# Mutating a nanobody against Drosophila acylphosphatase

The target is acylphosphatase from Drosophila: MASVFACEFEVFGKVQGVYFRRHAEIKAKTLGLRGWCMNTASGTVRGYIEGPRVEVNLMKEWLKTTGSPSSNVQKAVFSTDHEKRDYAFKNFQILPDMHKDSHHQHHHRNQHHHQQTSHREKTKRH

The starting nanobody, numbered sequentially along its chain: QVQLVETGGGLVQPGGSLRLSCTASGFTFRLRVMTWYRQAPGKQRELVAVIGDNNANTNYTDSVRGRFTISRDNTKNMVYLQMNSLKPEDTAVYYCNVMLSNSWGQGTQVTVSS

Co-folded model of the target and the binder:
């Protein structure tokens, strides 16, 4: 039975608002990989991939060196690969974005706002 | 430094439920993606569930989807795993973790047995 290799990743650079996750989804599915990815509040993309060793390595190289056409990958960090017998996921999935931290979007911030732009805009680009 | 303490494991009959808790410290909890992993005897540690910054941002492995629910309380720096409809194959030590971290707690044992 062929082994499944898995790792977690984080990609830094101009990687949000440039269709990075969509291209990662397409690339992963083309390579037969499963897992997920998401935009983080700090401007990176984090995720998990699993599949055959060669295809995992191809995906890691793409994540590190290429990314989506409009992206500019600065670096990628990976966990140590974990060998296992079974897949954890059925597909590759884009998860919802994490909320941005630095804006005080609560009603409550207690009134010491020296500045404040407390509107509930939809997600927006950076 | 990252510290993770798992609690809530125990012995339960098939079909039963348990709620695991994880107390996290040493990092900005609300900014980090949190996971649960498990390790059964003789097997490698495997991912069970992942949660982003809130309780709507979750994913699960197929073996637990529909039975387990990961959640978090960012005011208490806690991650939870509600496990329902437990099966003998869920028997394992369960660990919470911060994604991309090598800091593992001692885990909490879950045993599902008649």
């Amino acid at each position: 039975m062929a082994s499944v290799f898995a790792c977690e990743f984080e990609v830094f650079g101009k990687v949000q608002g440039v269709y990075f996750r969509r291209h990662a989804e397409i690339k992963a599915k083309t390579l037969g990989l499963r897992g997920w990815c998401m935009n983080t509040a700090s401007g990176t993309v984090r995720g998990y991939i699993e599949g055959p060793r060669v295809e995992v390595n191809l995906m890691k190289e793409w994540l590190k060196t290429t990314g989506s056409p409009s992206s500019n990958v600065q670096k990628a960090v990976f966990s140590t690969d974990h060998e296992k017998r079974d897949y954890a996921f059925k597909n590759f999935q884009i998860l919802p974005d994490m909320h941005k931290d630095s804006h005080h979007q609560h009603h409550h911030r207690n009134q010491h706002h020296h500045q404040q732009t407390s509107h509930r805009e939809k997600t927006k680009r950076h | 430094q990252v510290q993770l303490v798992e609690t809530g494991g125990g012995l339960v009959q098939p079909g039963g439920s348990l709620r695991l808790s994880c107390t996290a410290s040493g990092f900005t909890f609300r900014l980090r993606v949190m996971t649960w992993y498990r390790q059964a005897p003789g097997k490698q540690r495997e991912l069970v569930a992942v949660i982003g910054d809130n309780n709507a941002n979750t994913n699960y492995t197929d073996s637990v989807r529909g039975r387990f629910t990961i959640s978090r309380d960012n005011t208490k720096n806690m991650v939870y795993l509600q496990m329902n409809s437990l099966k003998p194959e869920d028997t394992a030590v369960y660990y919470c973790n911060v994604m991309l971290s090598n800091s593992w707690g001692q885990g909490t044992q879950v045993t599902v047995s008649s």

All structures here are computed models, and every effect on binding is predicted from them rather than measured.

## 1. Gly52Lys and Asn57Gln

Do Gly52Lys and Asn57Gln together send predicted binding up, down or leave it flat? Down, sharply. In the binder's CDR2, Gly52 grazes target Met38, while Asn57 rests against target Pro96 and hydrogen-bonds to its backbone. The mutant has no reliable modelled pose. Larger side chains may crowd this loop, but neither mutation can be singled out. The starting design remains the running best.

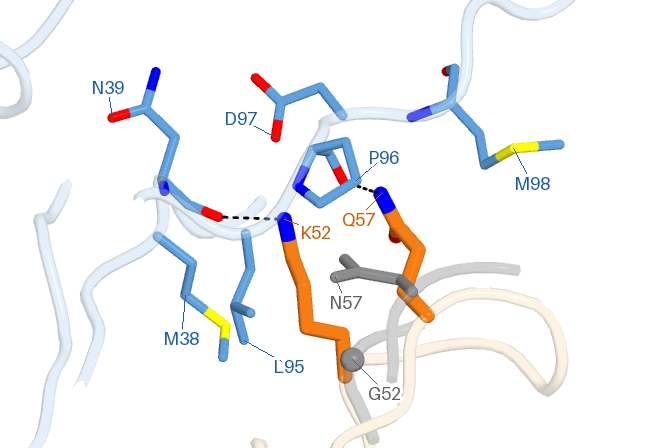
Gly52Lys and Asn57Gln near target Met38 and Pro96, with old side chains gray, new ones orange and target residues blue. Here and below, any dashes link polar atoms that lie close in one sampled model; the text counts only contacts that most of the models share.

## 2. Arg30Ser and Asn57Pro

Would you expect Arg30Ser with Asn57Pro to help the binder engage the target? Yes, the pair should help. In CDR1, Ser30 gives up arginine's salt bridge to target Asp101. Pro57 trades the hydrogen bond to target Pro96 for nonpolar contact with Met38 and Leu95. The pose shifts: binder Asp53 and Asn54 lose their hydrogen bonds to target His99, and Asp53 bonds to the backbone of target Ala41. This mutant alone cannot divide the credit, and both mutations enter the running best.

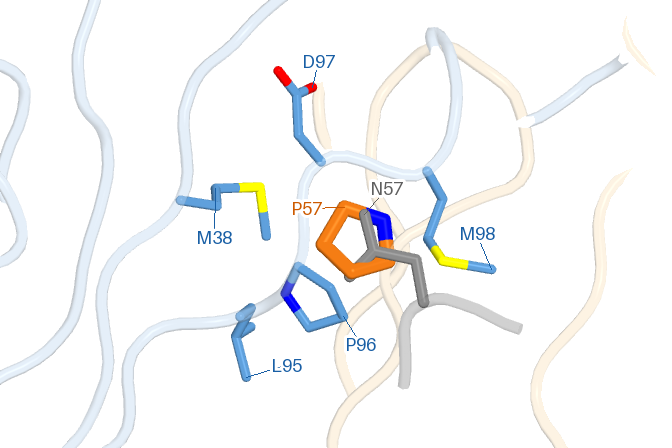
Asn57Pro beside target Met38, Leu95 and Pro96.

## 3. Leu100Met

Is Leu100Met expected to keep, gain or lose binding? It is likely to lose binding. Leu100, in CDR3, lies against target Glu8, Phe9, Glu10, Phe78 and Ser79. Methionine keeps the backbone hydrogen bond to Glu8 and reaches Val77, but lets go of Glu10 and Ser79. Leucine's branched shape probably fits these strands better, so it stays.

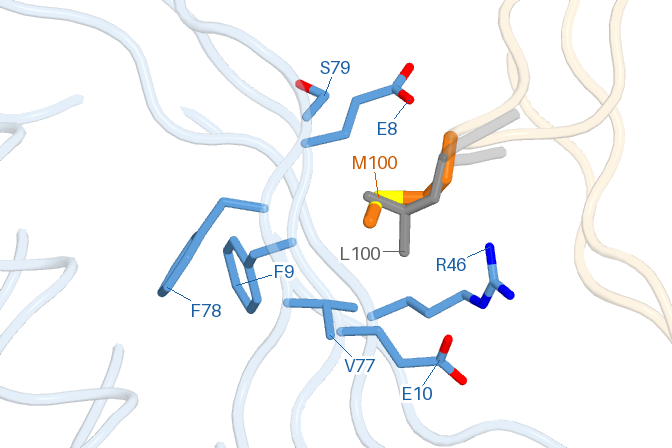
Leu100Met among target Glu8, Phe9, Glu10, Val77 and Phe78.

## 4. Pro57Met

Should I expect Pro57Met to boost binding? No, expect a steep decline. Proline sits against target Met38 and Leu95, whereas with methionine the model finds no dependable pose. Both are nonpolar, so the ring's restraint on the CDR2 backbone may be what is missed. Proline stays.

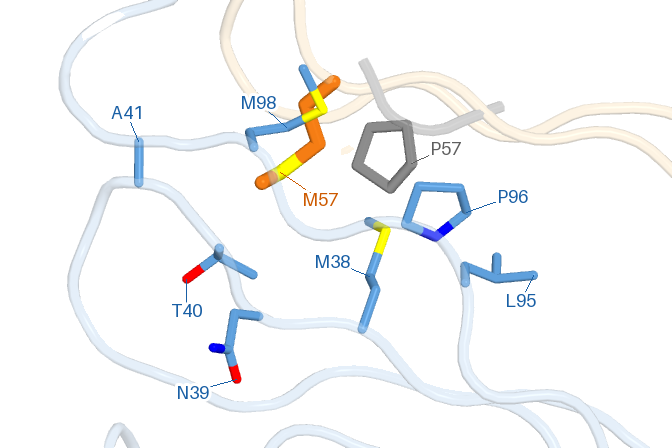
Pro57Met near target Met38, Leu95 and Pro96.

## 5. Ala56Gly and Pro57Met

Which way does predicted binding move with Ala56Gly plus Pro57Met? Down. Binder position 56 only brushes target Met98, before and after. Met57 now touches target Met38, Leu95 and Asp97. The loss is milder than with Pro57Met alone, perhaps because glycine lets the loop accommodate methionine, but neither mutation is kept.

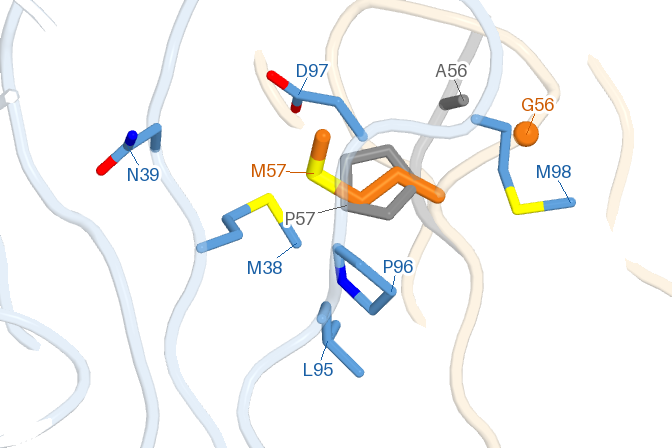
Ala56Gly and Pro57Met beside target Met38, Leu95, Asp97 and Met98.

## 6. Val50Tyr and Leu100Asn

Would Val50Tyr with Leu100Asn help the binder engage? No, the pair should hinder engagement badly. Tyr50, in CDR2, meets target Trp36 as valine does. Asn100 hydrogen-bonds to the backbone of target Phe78 but loses leucine's packing and its backbone bond to Glu8. The pose shifts, and binder Met99 leaves Trp36. Either the lost nonpolar contact or tyrosine's bulk could be responsible, and both mutations are dropped.

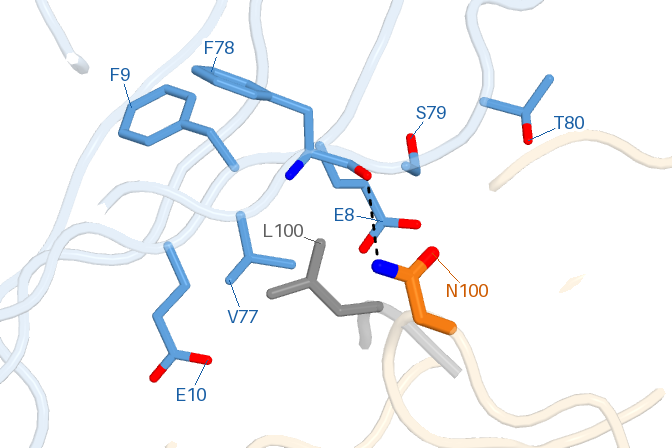
Leu100Asn near target Glu8, Phe9 and Phe78.

## 7. Met99Lys

Is Met99Lys likely to keep, gain or lose binding? A loss is predicted. Met99, in CDR3, nestles against target Glu8, Trp36, Arg46 and Gly47, while lysine only skims Glu10 and Arg46. Binder Thr35 gains a hydrogen bond to Arg46, but Leu100 loses its backbone bond to Glu8. A positive charge seems ill suited to a partly nonpolar site beside an arginine, and methionine stays.

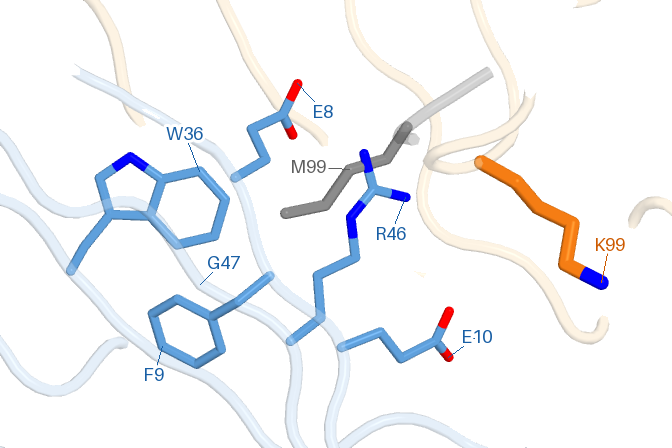
Met99Lys among target Glu8, Glu10, Trp36 and Arg46.

## 8. Pro57Asn

Should I expect a boost from Pro57Asn? No, expect a large decline. Asparagine recovers its hydrogen bond to target Pro96 but gives up Met38 and Leu95, and binder Asp53 swings from target Ala41 back to His99. Because Ser30 is still present, this reversal shows that proline matters in its own right. It stays in the running best.

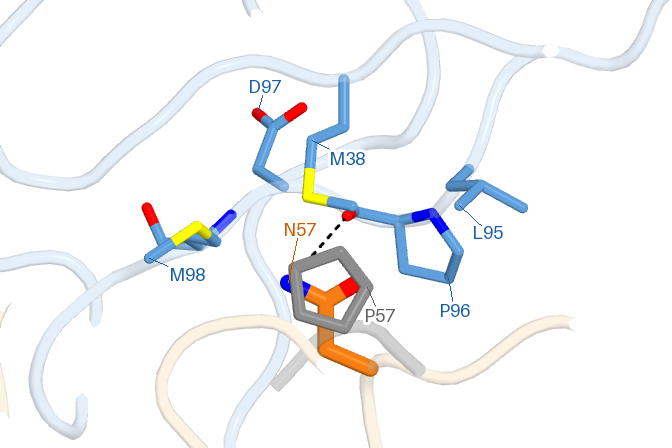
Pro57Asn beside target Met38, Leu95 and Pro96.

## 9. Val33Tyr and Leu100Phe

Up, down or flat: what do Val33Tyr and Leu100Phe do to predicted binding? Far down. Val33, in CDR1, touches target Met38 and Arg46, and Leu100 covers the strands around target Phe9 and Phe78. With both aromatic rings added, no trustworthy pose emerges. Crowding is plausible at either site, and neither mutation is kept.

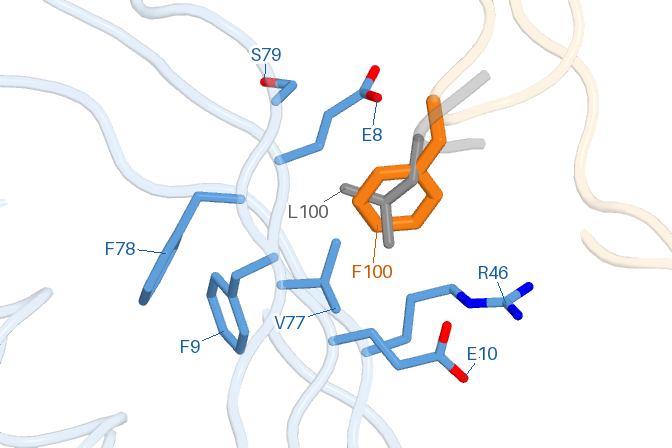
Leu100Phe near target Glu8, Phe9, Glu10 and Phe78.

## 10. Thr58Leu

Would you expect Thr58Leu to help engagement? No, it should hinder it greatly. Thr58, in CDR2, hardly reaches target Leu95. Leucine contacts both Met38 and Leu95, but the pose shifts, binder Pro57 loses those same partners, and Asp53 loses its bond to target Ala41. The new side chain seems to displace a better arrangement, so threonine stays.

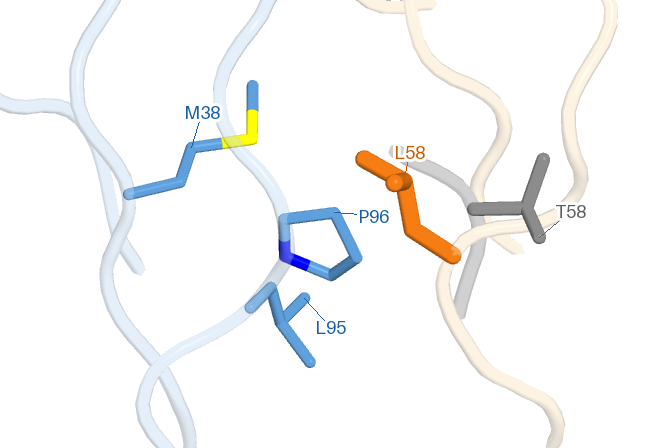
Thr58Leu beside target Met38 and Leu95.

## 11. Pro57Leu

Is Pro57Leu expected to keep, gain or lose binding? It is likely to lose a great deal. Leucine lies against target Pro96 and Met98 instead of Met38 and Leu95, and binder Asp53 again loses target Ala41. Proline is retained: as with methionine, a nonpolar side chain apparently cannot replace the loop shape that the ring imposes.

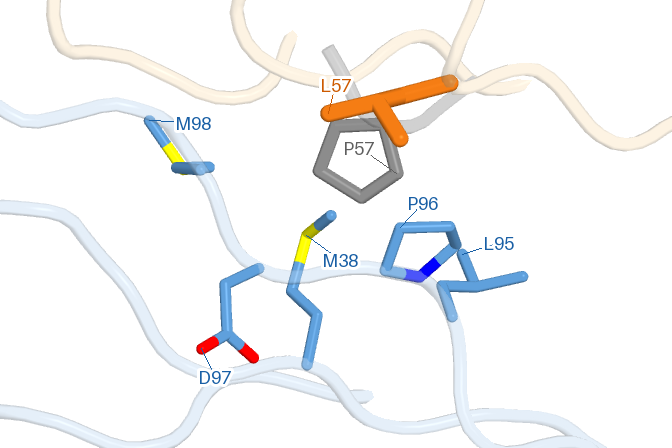
Pro57Leu among target Met38, Leu95, Pro96 and Met98.

## 12. Asn59Arg

Should I expect Asn59Arg to boost binding? No, expect a decline. Asn59, in CDR2, rests on target Leu95. Arginine extends to target Trp36 and Phe89 and hydrogen-bonds to Asn91, Gln93 and the backbone of Gly35. These richer contacts do not explain the result, though partly burying a charge may be costly. Asparagine stays.

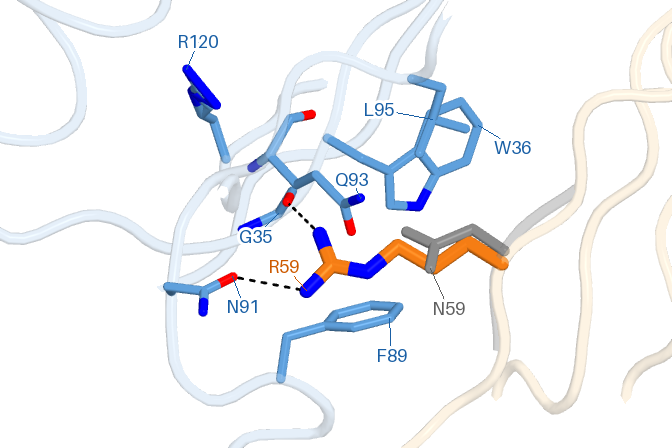
Asn59Arg among target Gly35, Trp36, Phe89, Asn91, Gln93 and Leu95.

## 13. Asn59Lys

Does Asn59Lys move predicted binding up, down or not at all? Down. Lysine keeps the contact with target Leu95, adds Trp36 and Phe89, and hydrogen-bonds to Gln93. Again the added contacts bring no benefit, which suggests that this largely nonpolar patch disfavors long, positive side chains. The running best is unchanged.

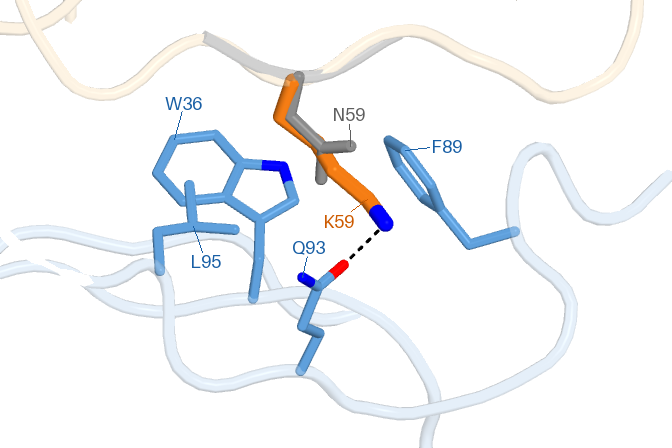
Asn59Lys beside target Trp36, Phe89, Gln93 and Leu95.

## 14. Val33Tyr and Ala56His

Would Val33Tyr with Ala56His help the binder engage? No, the pair should hinder engagement. Tyr33 keeps valine's contacts with target Met38 and Arg46, and His56 meets target Met98 more fully than alanine. However, the pose shifts, separating binder Asp53 from target Ala41, Pro57 from Leu95, and Thr61 from Phe89. Either larger side chain might be pushing the binder aside, and neither is kept.

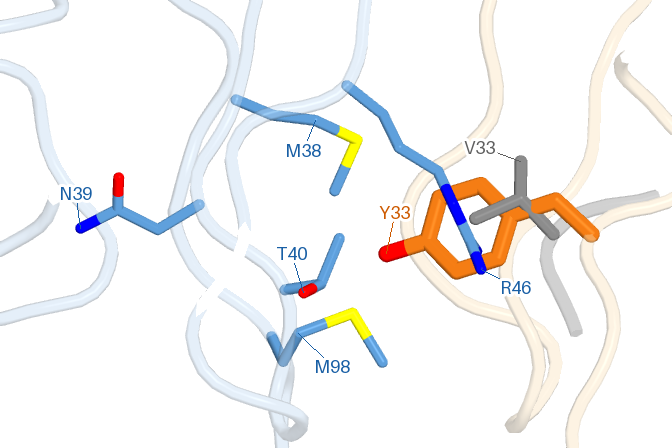
Val33Tyr near target Met38, Arg46 and Met98.

## 15. Val33Asp and Thr58Met

Are Val33Asp and Thr58Met together likely to keep, gain or lose binding? A heavy loss is predicted. Aspartate could in principle pair with target Arg46, but it also puts a charge where valine touches Met38. Methionine adds length where threonine just reaches target Leu95. The model settles on no credible pose, so the cause is unresolved and both are discarded.

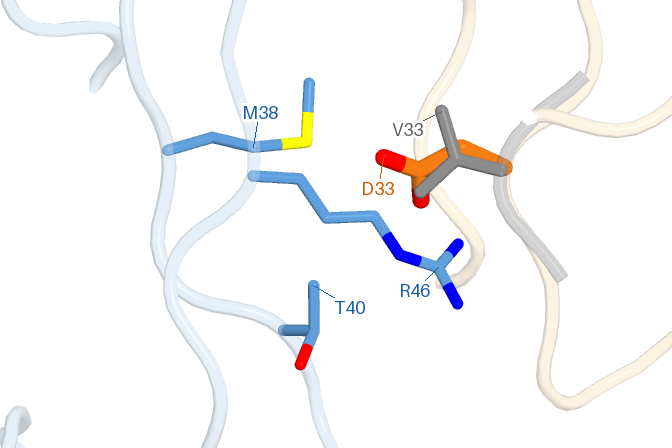
Val33Asp, laid onto the earlier design's pose, near target Met38, Thr40 and Arg46.

## 16. Val33Thr

Should I expect Val33Thr to boost binding? Yes, a boost is likely. Threonine has nearly valine's shape and keeps the contacts with target Met38 and Arg46, while its hydroxyl can supply the new hydrogen bond to Arg46. The backbone of binder Leu31 also gains a bond to that arginine. Adding a polar partner without adding bulk probably explains the gain, and Thr33 joins the running best.

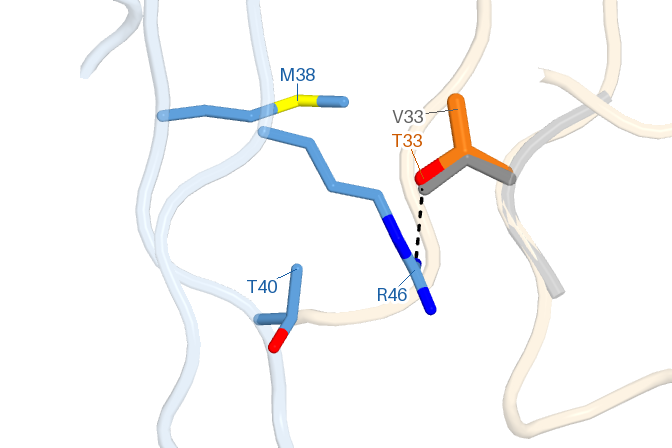
Val33Thr beside target Met38, Thr40 and Arg46.

## 17. Thr33Pro

Is predicted binding up, down or flat with Thr33Pro? Down. Proline still touches target Met38 and Arg46, but the hydrogen bonds to Arg46 from binder positions 33 and 31 disappear. New contacts, from binder Leu47 to target Trp36 and from Ala56 to Met98, apparently do not compensate. Threonine stays.

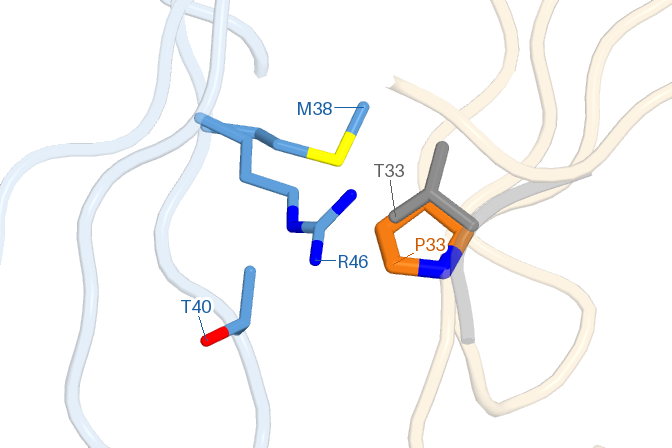
Thr33Pro beside target Met38, Thr40 and Arg46.

## 18. Asp53Glu and Leu100Phe

Would you expect Asp53Glu with Leu100Phe to help engagement? No, the pair should hinder it severely. Glu53, in CDR2, keeps aspartate's salt bridge to target Arg46 and its bond to Ala41, but loses touch with Thr40. Phe100 keeps leucine's contacts and adds target Val77, while binder Met99 loses Gly47. These modest changes do not account for so large a drop, and neither mutation is carried forward.

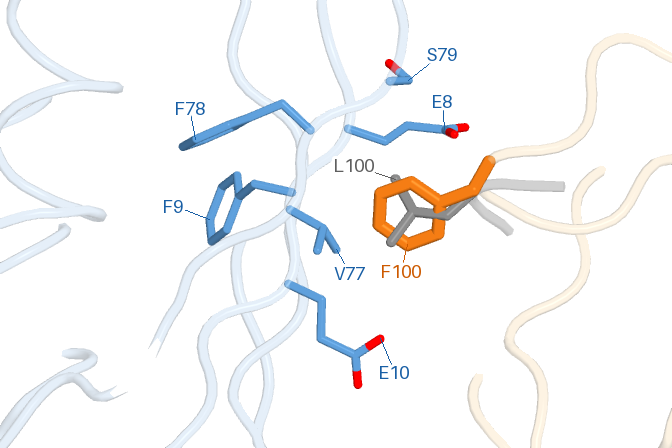
Leu100Phe among target Glu8, Phe9, Glu10, Val77, Phe78 and Ser79.

## What does this target want from a binder?

The best design overall is mutant 16, which carries Arg30Ser, Val33Thr and Asn57Pro. Its modelled interface is confident, and it is predicted to bind far better than the starting nanobody.

Its sequence: QVQLVETGGGLVQPGGSLRLSCTASGFTFSLRTMTWYRQAPGKQRELVAVIGDNNAPTNYTDSVRGRFTISRDNTKNMVYLQMNSLKPEDTAVYYCNVMLSNSWGQGTQVTVSS

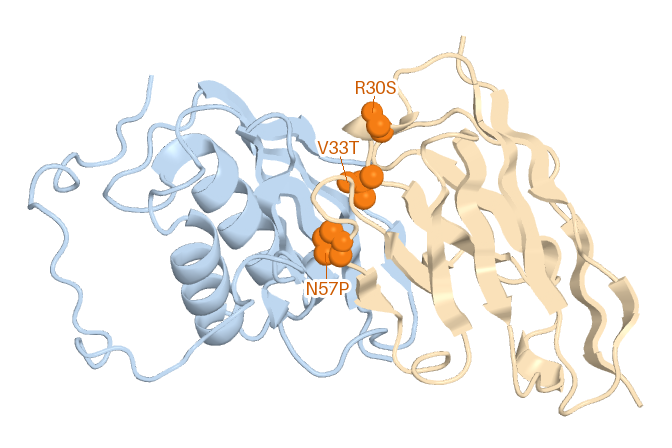
The whole final complex, with the target pale blue, the binder pale orange and side chains that differ from the start as orange spheres.

The predictions favor compact polar partners around target Arg46. Binder Thr33 and the backbone of Leu31 hydrogen-bond to it, and Asp53 forms a salt bridge with it while also bonding to target Ala41. In CDR3, they favor nonpolar side chains: Met99 against target Trp36 and Arg46, and Leu100 across the strands bearing Phe9 and Phe78, with its backbone bonded to Glu8.

In CDR2, they favor Pro57, probably for loop shape more than for direct contact, followed by the small, uncharged Thr58 and Asn59. Binder Val50 meets target Trp36. The framework contributes too, with Tyr37 bonded to target Glu8, Leu47 against Tyr48 and Phe89, and Thr61 and Asp62 along the loop from Ala88 to Lys90. These framework positions and the separate effect of Ser30 remain untested.

The predictions argue against replacing Pro57, enlarging position 58, placing a positive charge at 59 or 99, or giving up the hydroxyl at 33. Aromatic rings at 33, 50 and 100 also fare poorly, although each appears only alongside another mutation. Extra contacts alone are a poor guide here, since the favored side chains are mostly those that fit without disturbing their neighbors.